# Designing an antibody against a TSP type-1 domain of THSD7A

This site mixes exposed hydrophobic side chains with acidic ones, so a binder must cover greasy surface without burying carboxylates unpaired. The target is a TSP type-1 domain of human thrombospondin type-1 domain-containing protein 7A (THSD7A), and the binder is an antibody Fv. All structures and outcomes here are computed, and no binding has been measured.

Target sequence: ELYDWRLGPWNQCQPVISKSLEKPLECIKGEEGIQVREIACIQKDKDIPAEDIICEYFEPKPLLEQACLIPCQ

Starting design: VH: QVQLVQSGAEVKKPGASVKVSCKASGYTLTNAFFHWVRQAPGQGLEWMGYILFFKGRTKYAQNFQDRVTMTRDTSISTAYMELSRLRSDDTAVYYCARQELPSDGRKRIYWGQGTTVTVSS VL: DIVMSQSPSSLSASVGDRVTITCKSSQSLLLRIYGKYSLAWYQQKPGKSPKLLIYWADIRASGVPDRFSGSGSGTDFTLTISSLQPEDFATYYCQQYRRGYTFGQGTKLEIK

The prefixes H: and L: mark the antibody's heavy and light chains, and unprefixed residues belong to the target. Numbering is sequential along each chain. Each round mutates the incumbent, the best design so far.

## Round 1

Q: What do L:K36Y and L:W56M do together?

A: The predicted effect is negative, so the starting design stays. L:K36 in CDR-L1 rests against P49, while L:W56 in CDR-L2 covers P49, A50 and E51. The mutant cannot be placed reliably on the target. Disturbed packing around P49 is a plausible cause, but neither mutation can be singled out.

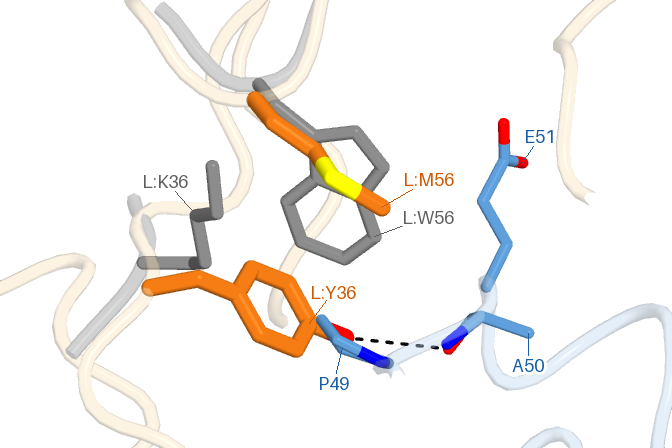
L:W56M and L:K36Y near P49, A50 and E51, with old side chains gray, new ones orange and target residues blue. These views use one predicted model apiece and draw its polar contacts as dashes; the text follows the consensus of the predictions, so the two can differ.

## Round 2

Q: How do H:F54K and L:I33S fare?

A: The modelled interface improves, and both mutations are kept. In CDR-L1, L:I33 lies against R6, E38 and A40. Serine gives up that packing but retains the backbone hydrogen bond to E38 and adds one from its hydroxyl, a natural partner for a carboxylate. H:54 in CDR-H2 only grazes Y57 before and after. The contacts change more at the serine, though the two effects are not separated.

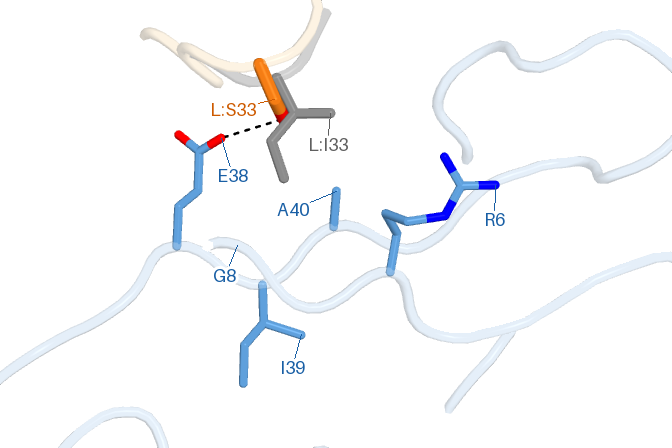
L:I33S beside R6, E38 and A40.

## Round 3

Q: What happens with H:F33G alone?

A: It is favored by the calculation and joins the incumbent. The CDR-H1 phenylalanine touches I53 and Y57 on the target's helix, whereas glycine makes no lasting contact. H:H35 now reaches I53, and H:L52 reaches I53 and E56, although H:N31 and H:K55 lose contacts with Y57. Removing the ring may let the helix settle against its other neighbors.

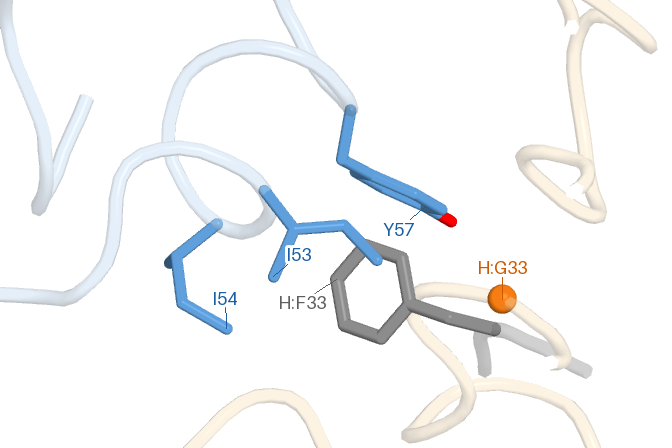
H:F33G beside I53, I54 and Y57.

## Round 4

Q: What follows from H:A32D, H:Q99I and L:Y34M?

A: The modelled interface deteriorates, and the set is dropped. In CDR-H3, isoleucine cannot reproduce the hydrogen bond from H:Q99 to E51. Methionine at L:34 still covers I42, I48 and P49 but lacks the tyrosine's hydrogen bonds to R6 and D47. H:32 hardly meets the target in either form. The lost polar pairings probably outweigh new contacts between CDR-H1 and Y57.

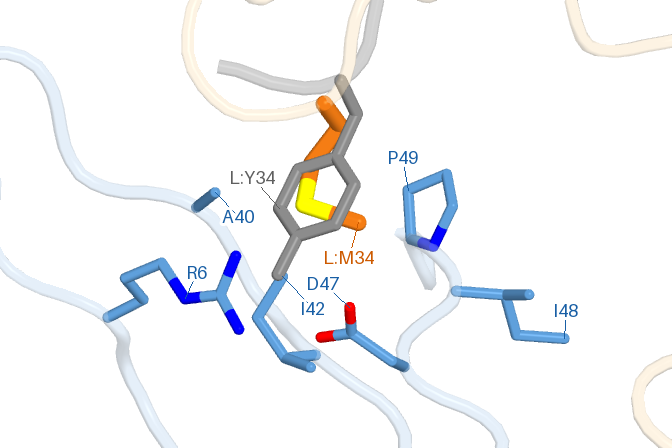
L:Y34M among R6, A40, I42, D47, I48 and P49.

## Round 5

Q: What is the effect of L:R32I with L:A57V?

A: The prediction is essentially unchanged, and the incumbent stays. L:32 bonds to E38 through its backbone, which isoleucine can do as well as arginine. L:57 in CDR-L2 makes no stable contact either way. Elsewhere, H:D104 gains a backbone bond to K46 while L:Y34 loses its bond to D47.

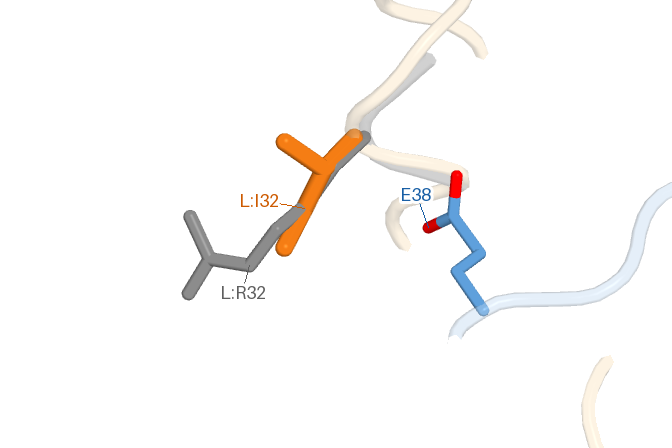
L:R32I beside E38.

## Round 6

Q: How does the design respond to H:H35Y, H:K107Y and L:Y101W?

A: The trio is strongly disfavored by the calculation and is discarded. In the incumbent, H:H35 touches I53, H:K107 in CDR-H3 forms a salt bridge with E51, and L:Y101 in CDR-L3 hydrogen-bonds to the same glutamate. No dependable binding geometry emerges for the mutant. Larger rings may crowd this region while depriving E51 of its partners.

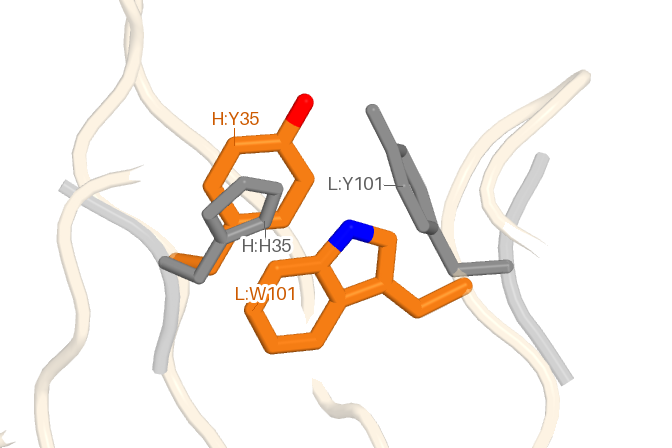
L:Y101W and H:H35Y, with the old binder laid onto the new pose and no target residue drawn.

## Round 7

Q: Where do H:N31L and H:Y50I lead?

A: The modelled interface deteriorates sharply, so neither is kept. Leucine at H:31 gains packing against Y57, and isoleucine at H:50 in CDR-H2 still meets I53. However, the H:H35 and H:L52 contacts gained in round 3 disappear. The tyrosine may help seat the helix, or the new leucine may shift it.

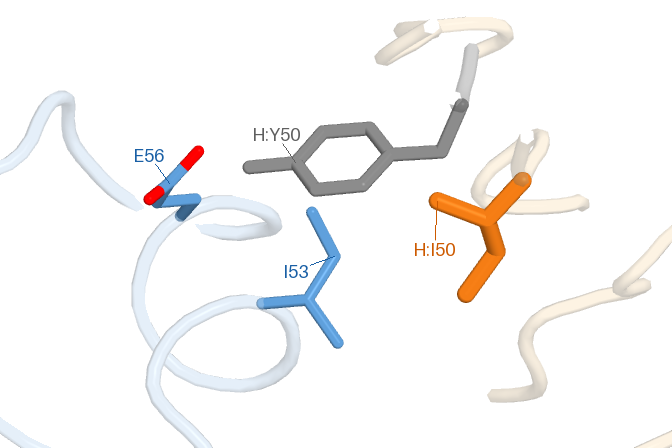
H:Y50I beside I53 and E56.

## Round 8

Q: What comes of H:N31E and H:R57K?

A: Their predicted effect is negative, and the incumbent stands. H:R57 in CDR-H2 forms a salt bridge with E56, bonds to its backbone and leans on P60. Lysine keeps only the salt bridge, suggesting that charge alone cannot replace the broad guanidinium group. H:E31 only brushes Y57, as the asparagine does, but it adds negative charge near an acidic target.

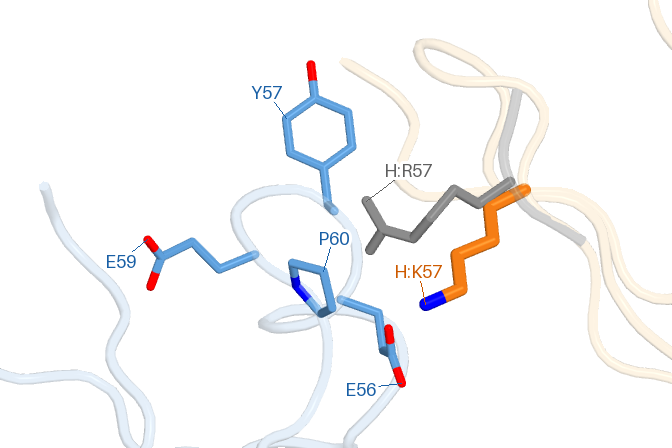
H:R57K near E56, Y57, E59 and P60.

## Round 9

Q: What does L:S33T do by itself?

A: The predicted effect is neutral, so serine stays. Threonine preserves the backbone and hydroxyl bonds to E38. It also touches A40, while L:Y34 loses its contact there. Either small hydroxyl side chain appears to suit this position.

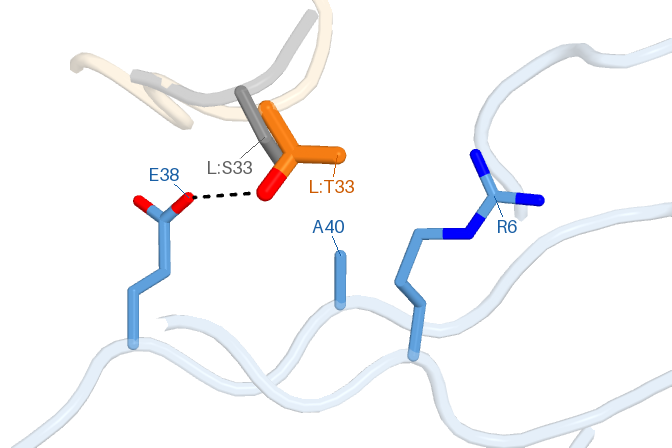
L:S33T beside R6, E38 and A40.

## Round 10

Q: How do H:N31E, L:R32I and L:K36T perform together?

A: The calculation disfavors them, and the incumbent remains. Threonine at L:36 is shorter than lysine and scarcely reaches P49. The other two positions keep their contacts, although the salt bridge from H:R57 to E56 is lost elsewhere. Thinner coverage of P49 could contribute, as could H:N31E, which also appears in round 8.

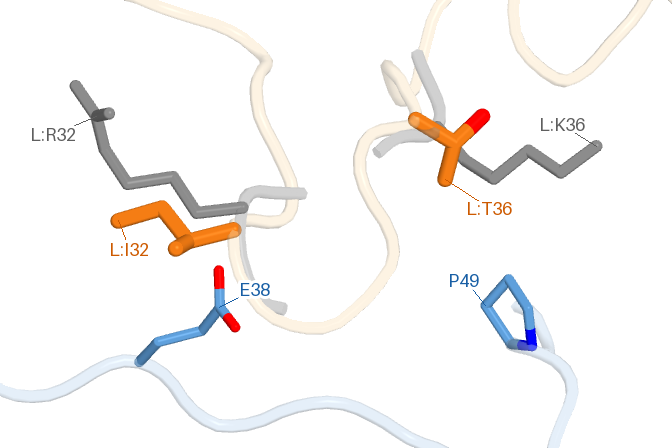
L:R32I and L:K36T with E38 and P49.

## Round 11

Q: What happens when H:P102F is the only mutation?

A: The predicted effect is strongly negative, and proline stays. H:P102 in CDR-H3 sits against Y3 and I54 and makes a backbone hydrogen bond to Y3. The mutant's placement is too uncertain for its contacts to be read. In this background, a bulky ring on a freer backbone may upset the loop's fit.

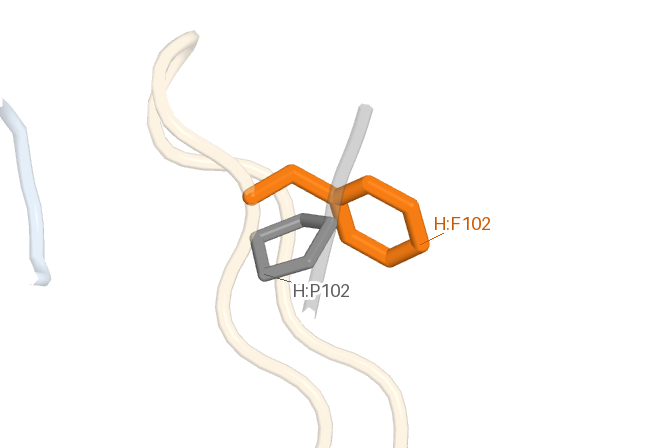
H:P102F, with the old binder overlaid on the new pose and no target residue drawn.

## Round 12

Q: What results from H:N31M, L:L31H and L:S33K?

A: The modelled interface deteriorates, and none is retained. L:L31 covers E38 and A40, whereas histidine touches P49 instead. Lysine at L:33 loses the serine's bonds to E38 and finds no steady partner, despite its complementary charge. H:M31 gains packing against Y57 and F58, apparently too little to offset the losses in CDR-L1 and elsewhere.

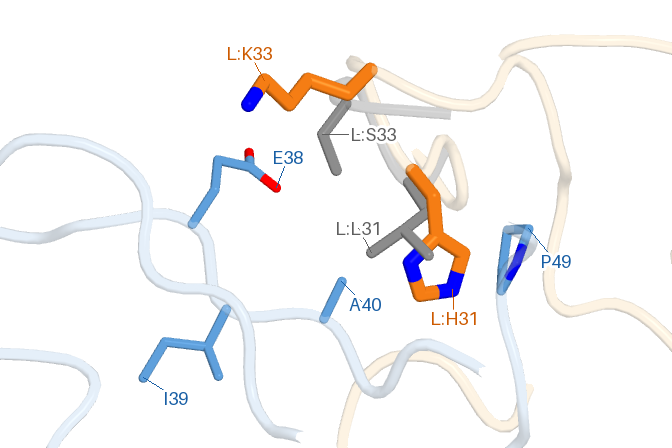
L:L31H and L:S33K near E38, I39, A40 and P49.

## Round 13

Q: How do H:Q99V and L:R32K compare with the incumbent?

A: They are disfavored by the calculation and set aside. Valine touches I53 but cannot hydrogen-bond to E51, and L:Y101 loses its bond to E51 too. Lysine at L:32 preserves the backbone bond to E38. A less well paired E51 is a likely cost.

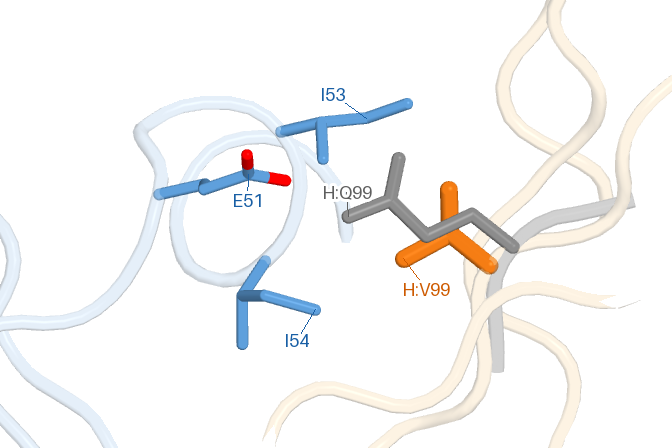
H:Q99V beside E51, I53 and I54.

## Round 14

Q: What do H:L52N, H:K55L and H:Q99Y produce?

A: The predicted effect is negative, leaving the incumbent in place. Asparagine at H:52 bonds to the backbone of E56 but gives up the leucine's packing against I53 and Y57. Leucine at H:55 loses the lysine's bond to the backbone of F58. H:Y99 still hydrogen-bonds to E51, so that bond alone is not enough. Poorer coverage of the helix or the tyrosine's bulk may be responsible.

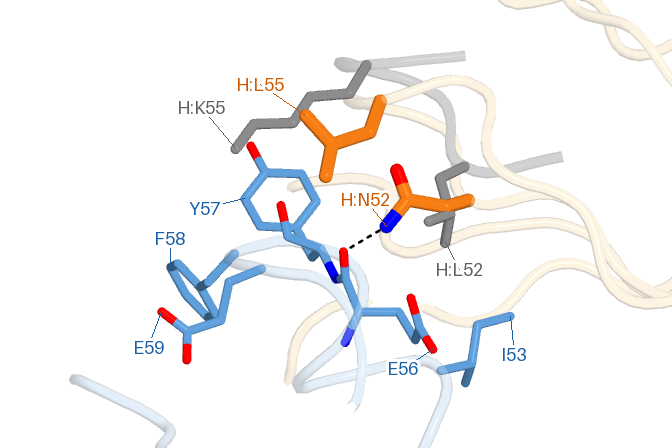
H:L52N and H:K55L near I53, E56, Y57 and F58.

## Round 15

Q: What happens with H:P102F, L:R32I and L:S38Y combined?

A: The modelled interface improves, and all three are kept. H:F102 gives up the proline's backbone bond but spreads across Y3, I54, Y57 and F58, a hydrophobic patch well suited to an aromatic ring. L:I32 retains the backbone bond to E38. L:38 in CDR-L1 goes from no stable contact to just grazing A40.

Because H:P102F alone is strongly disfavored, its effect evidently depends on one or both light-chain mutations. Their direct contacts do not explain why.

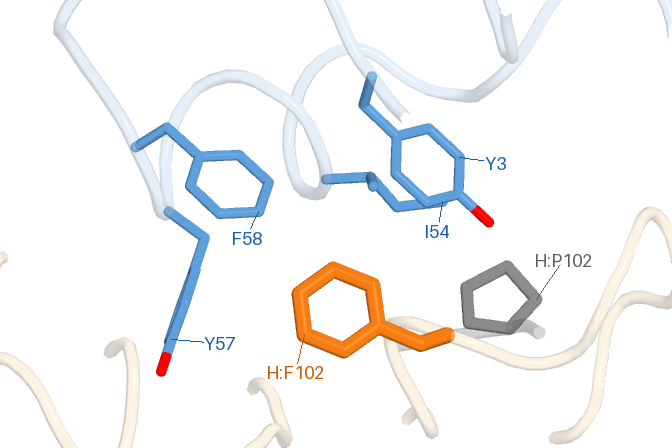
H:P102F among Y3, I54, Y57 and F58.

## The resulting design

The round 15 design is the best overall, carrying H:F33G, H:F54K, H:P102F, L:R32I, L:I33S and L:S38Y. Its interface is predicted with confidence, and the calculation favors it over the start by a large margin.

Final design: VH: QVQLVQSGAEVKKPGASVKVSCKASGYTLTNAGFHWVRQAPGQGLEWMGYILFKKGRTKYAQNFQDRVTMTRDTSISTAYMELSRLRSDDTAVYYCARQELFSDGRKRIYWGQGTTVTVSS VL: DIVMSQSPSSLSASVGDRVTITCKSSQSLLLISYGKYYLAWYQQKPGKSPKLLIYWADIRASGVPDRFSGSGSGTDFTLTISSLQPEDFATYYCQQYRRGYTFGQGTKLEIK

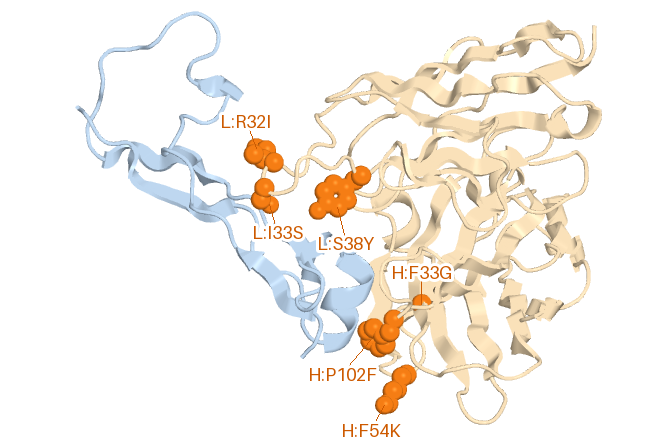
The whole final complex, with the target pale blue, the binder pale orange and side chains that differ from the start as orange spheres.

## What this target wants from a binder

On the helix bearing I53, I54, Y57 and F58, the predictions favor hydrophobic coverage from H:Y50, H:L52 and H:L101, with glycine leaving room at H:33. Phenylalanine at H:102 spans the helix and Y3, but is favored only alongside L:R32I and L:S38Y.

Around the acidic residues, the favored designs supply specific polar partners: H:Q99 and H:K107 for E51, H:R57 near E56, a small hydroxyl at L:33 for E38, and L:Y34 for D47 and nearby R6. L:L31, L:K36 and L:W56 complete the packing around A40 and P49. L:32 acts through its backbone and accepts arginine or isoleucine.

The calculations disfavor designs that strip partners from E51, uncover P49, or replace H:Y50 or H:L52. Every design that replaces H:N31 is also disfavored. These warnings all come from combined mutations, so each is tentative for any single position.